# Editing a minibinder against an FCP1 homology domain

The target is an FCP1 homology domain-containing protein from Pseudomonadota, or possibly one domain of it: MDAFPAMNDTLLVLDLDETLMHATELQLGVPHDFGVERYFMYKRPHVAEFIDFCRERFRLAVWTSSTADYATAVVNELFGGPDELAFLYSRGHCVTKMDPETYEPVYIKDLKKLRNKGLNLGRVIVLDDSPEKLQRNYGNLLRIAPFFGDPSDRELLHVMPFLDRLRTEENIRRVEKRHWRNTR

The starting design is a 70-residue minibinder: REYLTKEELEEYIKDLSEDTQDDIYGSWYYLEGKIKLLINSLESLKKDLIEDENFKDAEIVKKMIKELKQ

Here is the predicted structure of the unmutated complex.
């Protein structure tokens, strides 16, 4: 009998800004890691180790609310290019809503797009610092604290054990994920 | 009333397709059962179900929204 092979069949969709790195127009009190356009870019501590961990355990994708050119530049620095990613989605792949109080757009990562491609949403994890971006699919969100350049940040290391546990879950949308820092 | 219990939620969603049940359950759990917030999520879901021509689920969600607003 053929058992389930060891599979990277769970899709991990990664946000960029404030999740894996931070971009700012003004230098922080530490040296930046690279530049894109006018931005000084600061990699989140342990991001290379985190990406290696994820690459070995998940099928990876990137979905960001930033522009396509910016997203491509960041992916080149963090991943060596988009070739290993199931997709690289940017602002044009988001549903845009206008916030009636601020008159600013909210870019929503609507997972219906993935369902239409035949993906099982019970096997999709979205790592993002901004829950409003997942407001149409809260059950898929794994919320990470936003990164703003603190060199002592350890959030990516802290989330790795929980991500590893999610690999064995049959239905991600039924799993408690809000308080992952408290689970041991 | 402010919150929807798990038992009430399960009764509302029992006749929906499994994918729609999972979607609503995930939202209910994340939103801590808060009815006002859940209604907003359900309105968006109803539009998606109609767009996808899933009229059976859309009608059930429509009834759920109406009852939660009472």
């Amino acid at each position: 009998m053929d058992a389930f092979p060891a599979m990277n069949d769970t899709l991990l969709v990664l946000d960029l800004d404030e999740t894996l790195m931070h971009a700012t127009e003004l230098q922080l009190g530490v040296p930046h890691d690279f530049g894109v356009e006018r931005y000084f870019m600061y990699k989140r501590p342990h991001v290379a180790e985190f990406i290696d961990f994820c690459r070995e355990r998940f099928r990876l994708a990137v979905w960001t609310s930033s522009t396509a050119d910016y997203a491509t530049a960041v992916v080149n620095e963090l991943f060596g290019g988009p070739d290993e990613l199931a997709f690289l989605y940017s602002r044009g792949h988001c549903v845009t809503k206008m916030d009636p109080e601020t008159y600013e757009p909210v870019y929503i990562k609507d997972l219906k797009k993935l369902r239409n491609k035949g993906l099982n949403l019970g096997r999709v994890i979205v790592l993002d610092d901004s829950p409003e971006k997942l407001q149409r699919n809260y059950g898929n969100l794994l919320r990470i604290a936003p990164f703003f350049g603190d060199p002592s940040d350890r959030e990516l290391l802290h989330v790795m054990p929980f991500l590893d546990r999610l690999r064995t879950e049959e239905n991600i949308r039924r799993v408690e994920k809000r308080h992952w820092r408290n689970t041991r | 009333r402010e919150y929807l219990t798990k038992e009430e939620l399960e009764e509302y969603i029992k006749d929906l397709s499994e994918d729609t049940q999972d979607d609503i359950y995930g939202s209910w759990y994340y939103l801590e059962g808060k009815i006002k917030l859940l209604i907003n999520s359900l309105e968006s879901l109803k539009k998606d179900l109609i767009e996808d021509e899933n009229f059976k689920d859309a009608e059930i969600v429509k009834k759920m929204i109406k009852e939660l607003k009472q």

The site is rich in positive charge. The target presents K112 and R115 from a helix, and R136, R173, R174 and R178 from loops, alongside a more hydrophobic patch made of P131, Y138 and L141.

The binder meets this surface mainly with its second helix, which carries the acidic D19 and D22 and the aromatic Y25, Y29 and Y30. Its loop residue E32 and acidic residues on its third helix add further contacts.

Every structure and binding effect here is a computer prediction, with nothing measured in the lab. Each variant is compared with the baseline, the best design so far, and its edits are kept only if it improves on that design.

## 1. Y25->R/Y29->F

Q: What happens when two tyrosines on the binder's second helix become arginine and phenylalanine?

A: Predicted affinity decreases sharply. In the baseline, Y25 rests against the target's R174, and Y29 hydrogen-bonds to the target's E176. The variant has no reliable bound position. Arginine may repel R174, and phenylalanine lacks the hydroxyl for that bond, so either edit could be responsible.

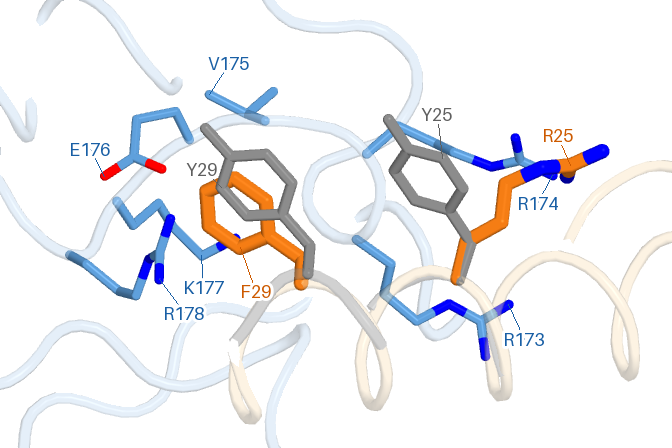
Y25->R/Y29->F laid onto the baseline pose near target residues R173 to R178, with old side chains gray, new ones orange and target residues blue. Each close-up shows one of several predicted models, with close polar atoms joined by dashes; the discussion ignores those that don't recur across predictions.

## 2. D19->E/E51->F

Q: How does the binder fare with a longer acid at 19 and an aromatic ring at 51?

A: The pair is predicted to be very harmful. The binder's D19 forms salt bridges with the target's R115 and R173, while E51, on the third helix, pairs with the target's K112. Phenylalanine cannot keep that pairing, and glutamate may overshoot the arginines, though the new complex is too uncertain to tell.

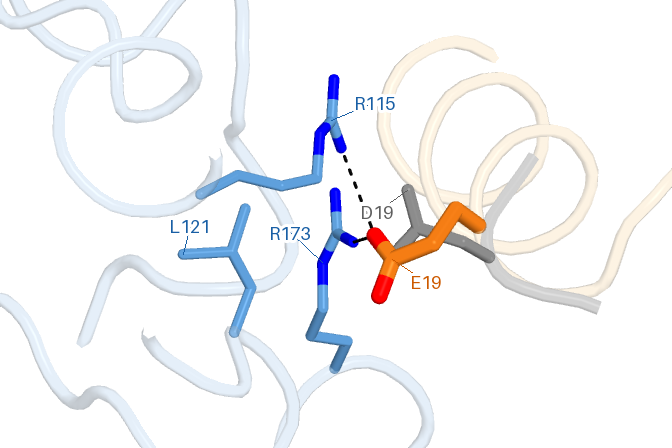
D19->E beside target residues R115, L121 and R173.

## 3. G26->D/S44->R

Q: What if two small binder residues take on charges?

A: Predicted affinity decreases steeply, and no dependable pose emerges. In the second helix, G26 only grazes the target's Y138, G139 and R173, while S44 in the third brushes the target's R136. Aspartate may not fit the space at 26, and arginine at 44 may bring like charges together.

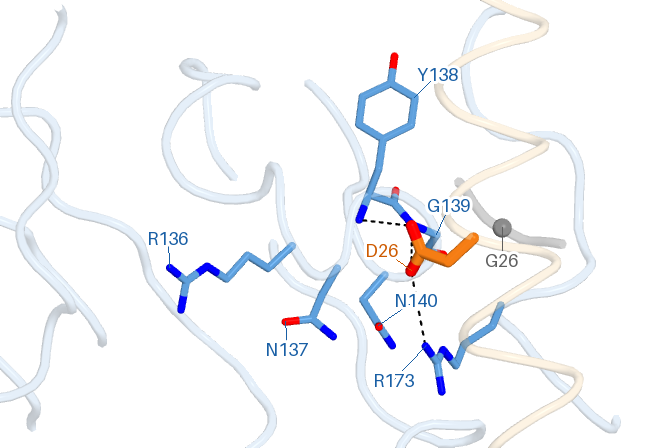
G26->D with target residues R136 to N140 and R173.

## 4. D52->W

Q: What does tryptophan do in place of an aspartate on the binder's third helix?

A: It is predicted to be very harmful. D52 makes a salt bridge with the target's K112, which a bulky, neutral ring cannot reproduce. With the new pose unresolved, the cause could be the added bulk, the lost charge or both.

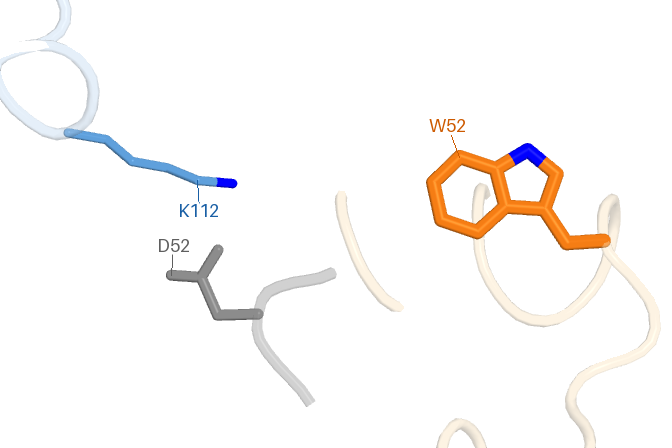
D52->W laid onto the baseline pose beside the target's K112.

## 5. Y30->F/E32->I

Q: How does a more hydrophobic pair at binder positions 30 and 32 perform?

A: There is a large decrease in predicted affinity, and the binder's placement becomes uncertain. Y30 nestles against the target's P131, Y138, L141 and R178, and E32 lies along that same arginine and forms a salt bridge with it. Losing this charge pair is a plausible cost, but the tyrosine hydroxyl may matter too.

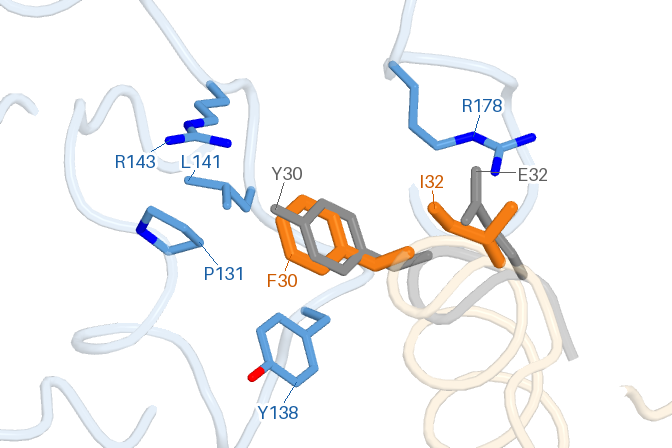
Y30->F/E32->I among target residues P131, Y138, L141, R143 and R178.

## 6. Y25->W/Y29->E

Q: What about a larger ring at binder position 25 and an acid at 29?

A: Together they are predicted to be highly harmful, leaving no trustworthy pose. Tryptophan may sit less easily than tyrosine on the target's R174. Glutamate would replace a hydrogen bond to the target's E176 with a potentially repulsive negative charge.

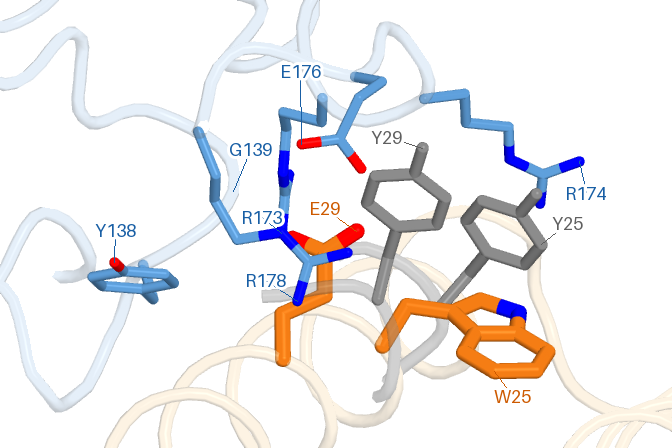
Y25->W/Y29->E near target residues Y138, R173, R174, E176 and R178.

## 7. S27->A

Q: Does removing one hydroxyl from the binder's second helix make a difference?

A: Yes, predicted affinity decreases greatly. S27 makes only glancing contact with the target's Y138 and G139, and alanine usually suits a helix, yet the variant cannot be placed with confidence. The contacts do not explain this result.

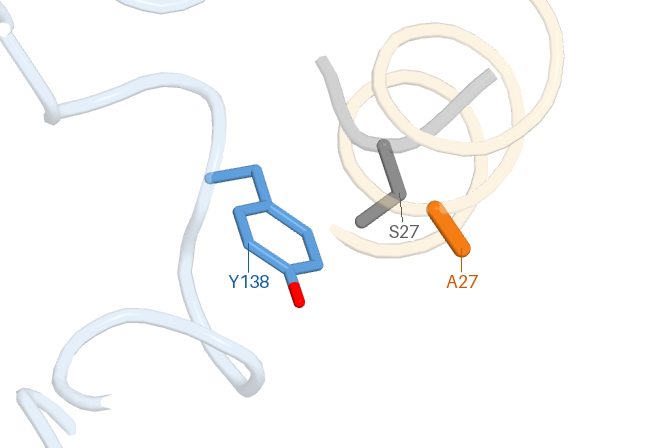
S27->A beside the target's Y138.

## 8. Y25->E

Q: What happens when an acid replaces the binder tyrosine facing the target's R174?

A: The edit is predicted to be harmful, though less severely than the earlier ones. Glutamate could in principle pair with arginine, but no credible pose supports such a bridge. This suggests that a flat ring suits R174 better here than an opposite charge does.

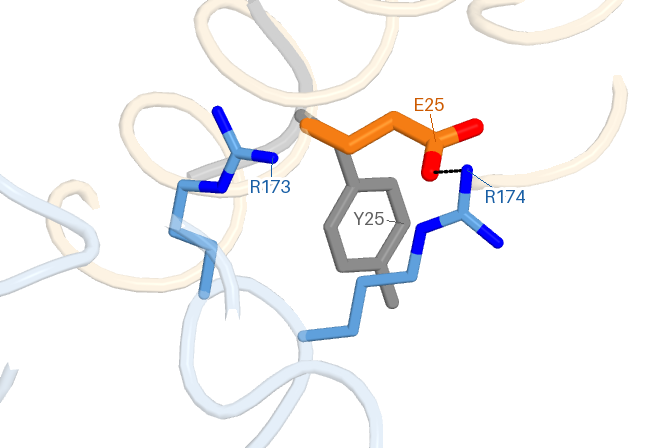
Y25->E next to target residues R173 and R174.

## 9. D19->F/Y29->F

Q: How does the binder respond to phenylalanine at both 19 and 29?

A: Predicted affinity decreases markedly, and the bound arrangement is unclear. F19 cannot form the salt bridges that D19 makes with the target's R115 and R173, and F29 cannot donate a side-chain hydrogen bond to the target's E176. Both losses may contribute.

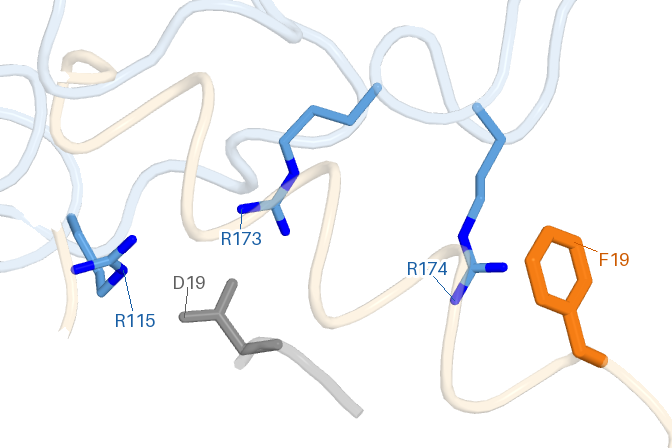
D19->F laid onto the baseline pose near target residues R115, R173 and R174.

## 10. G26->N

Q: What does a neutral amide do at the binder's G26?

A: Asparagine is predicted to be very harmful, with no settled pose. Glycine lies close to the target's Y138, G139 and R173. Since this edit comes alone and adds no charge, crowding against those loop residues is a reasonable explanation.

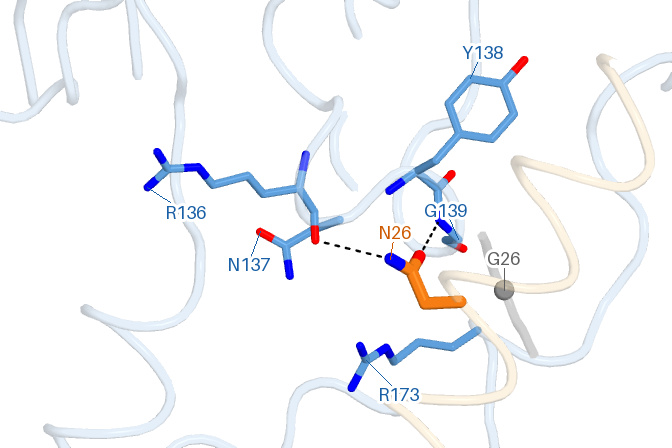
G26->N with target residues R136 to G139 and R173.

## 11. D15->N

Q: What if an aspartate in a binder loop loses its charge?

A: Predicted affinity decreases sharply. D15 has no consistent contact with the target, and the variant yields no reliable complex, so the contacts offer no explanation. An effect on the binder's own loop shape or overall charge is possible.

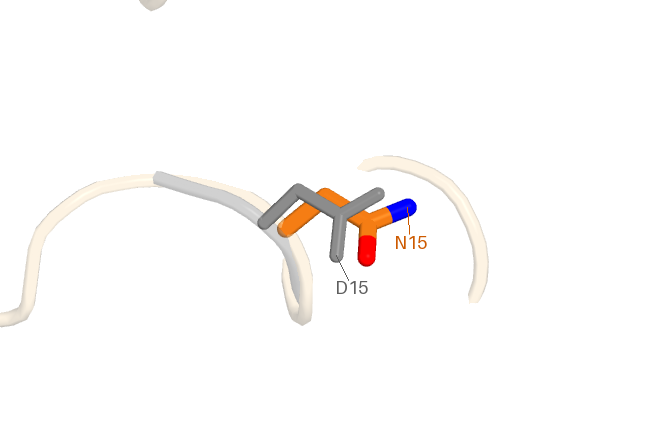
D15->N, with no target residue close enough to be drawn.

## 12. G26->S

Q: How does serine, a much smaller polar residue, fare at binder position 26?

A: It too is predicted to be very harmful, and the pose is again in doubt. Every replacement tried for G26 fares badly, which suggests that the helix passes too close to the target's Y138, G139 and R173 to leave room for a side chain.

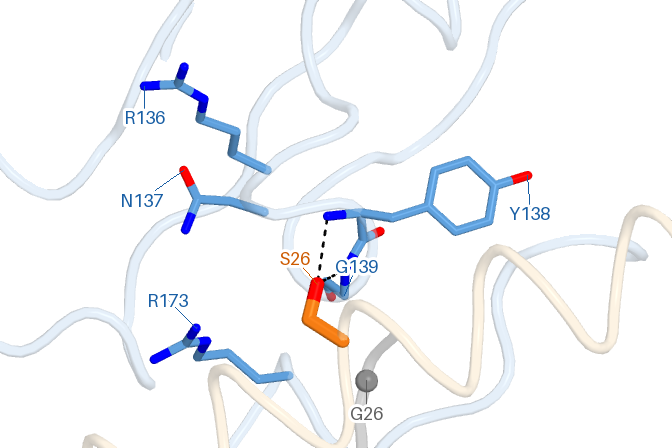
G26->S with target residues R136 to G139 and R173.

## 13. Y25->F/S44->D

Q: What comes of removing the hydroxyl at binder position 25 and adding an acid at 44?

A: Predicted affinity increases, and both edits enter the baseline. F25 keeps the ring against the target's R174. D44 lightly touches the target's Q135, whereas serine brushes R136.

Elsewhere, the binder's Y29 loses its hydrogen bond to the target's E176 and gains contact with R174, while the binder's E32 gains a hydrogen bond to the target's H179. The benefit may come from this rearrangement, but neither edit can take the credit alone.

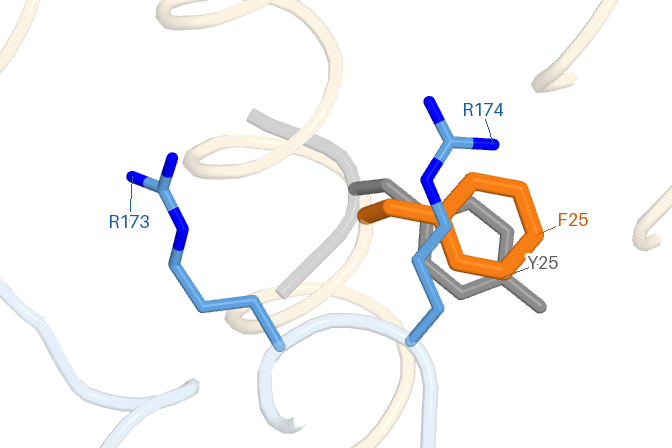
Y25->F beside target residues R173 and R174.

## 14. D23->F/D52->N

Q: On the new baseline, what happens when two binder aspartates become neutral?

A: The pair is predicted to be harmless, but it brings no clear gain and is not kept. D23 only skims the target's R136, N137 and R173, whereas F23 settles against R136. N52 gives up the salt bridge to the target's K112, retaining faint contact with K112 and R115. A gain at 23 may offset a loss at 52, or both effects may be small.

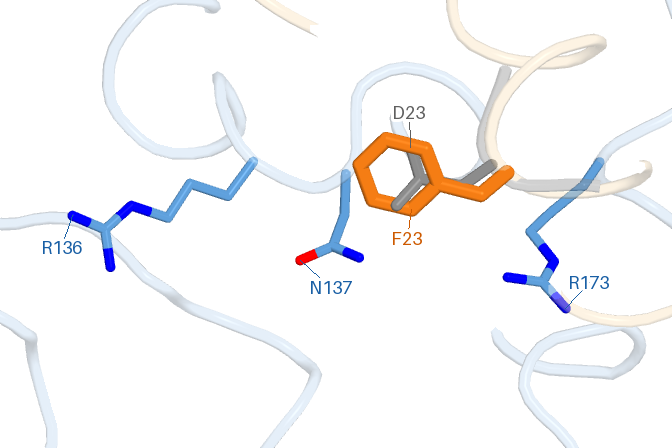
D23->F near target residues R136, N137 and R173.

## 15. Y29->Q

Q: How does glutamine compare with tyrosine at binder position 29?

A: Predicted affinity decreases by a wide margin. In this baseline, Y29 lies against the target's R174 and E176 without its earlier hydrogen bond. The variant's pose is uncertain, but a flexible amide probably cannot replace the ring's broad contact surface.

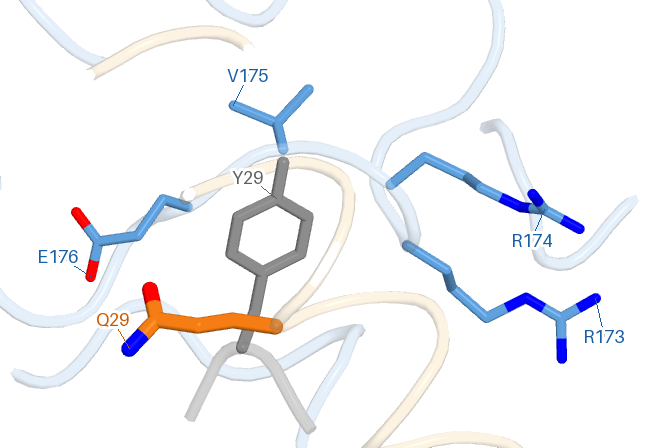
Y29->Q laid onto the baseline pose beside target residues R173 to E176.

## 16. D19->E/Y29->Q

Q: What if that glutamine comes with a longer acid at binder position 19?

A: The combination is predicted to be very harmful, with no convincing pose. It puts at risk both D19's salt bridges to the target's R115 and R173 and Y29's contacts with the target's R174 and E176. Because Y29->Q is so costly alone, this says little about D19->E.

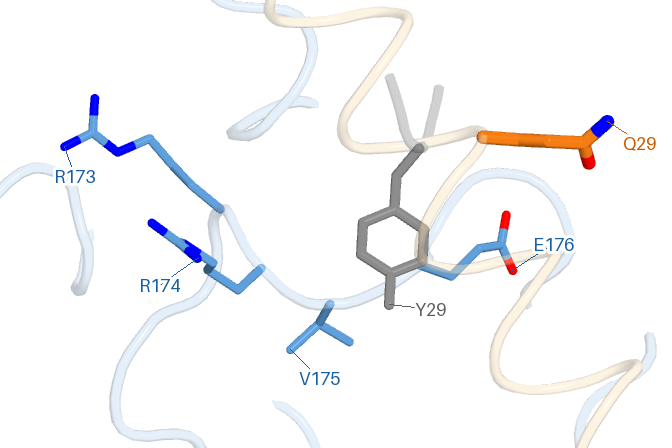
Y29->Q from the paired variant, laid onto the baseline pose near target residues R173 to E176.

## 17. D23->N

Q: What does swapping an acid for its amide do at binder position 23?

A: The edit is predicted to be very helpful, and it joins the baseline. Where D23 has only faint contact with the target's R136, N137 and R173, N23 hydrogen-bonds to the backbone of R136. The binder's D44 also gains a salt bridge with that arginine.

Asparagine can donate a hydrogen bond to a backbone carbonyl, which charged aspartate cannot. That may be what lets the binder hold R136 by both backbone and side chain.

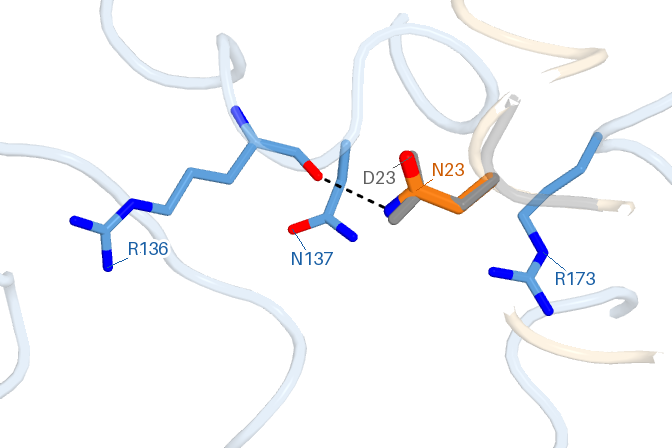
D23->N with target residues R136, N137 and R173.

## The final design

The best design carries D23->N/Y25->F/S44->D: REYLTKEELEEYIKDLSEDTQDNIFGSWYYLEGKIKLLINSLEDLKKDLIEDENFKDAEIVKKMIKELKQ

Its predicted affinity is far higher than that of the starting design, and its interface is modelled with confidence.

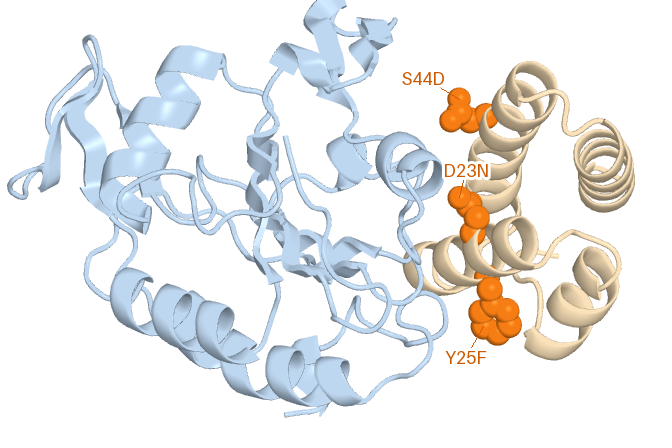
The whole final complex, with the target pale blue, the binder pale orange and the side chains from D23->N/Y25->F/S44->D as orange spheres.

## What this target wants from a binder

The predictions favor acids placed to meet the target's basic residues. Binder D19 pairs with target R115 and R173, while binder D22 pairs with R173 and R174 and hydrogen-bonds to N171. On the third helix, D44 reaches the target's R136, D48 its K112 (despite lying near the target's D110), and D52 both K112 and R115. Negative charge is not favored everywhere, however. At binder position 23, a neutral asparagine that bonds to the target's backbone does much better than aspartate.

They also favor rings along the second helix: F25 against the target's R174, Y29 across its R174 to E176, and Y30 on its P131, Y138, L141 and R178. Next to these, binder L31 supplies a hydrophobic contact with target Y138, and binder E32 rests on target R178 and hydrogen-bonds to H179.

The predictions argue against an acid at binder position 25, glutamine at 29 and tryptophan at 52. They also favor keeping the binder's G26, S27 and D15. These residues touch the target little or not at all, yet even small edits to them sharply decrease predicted affinity.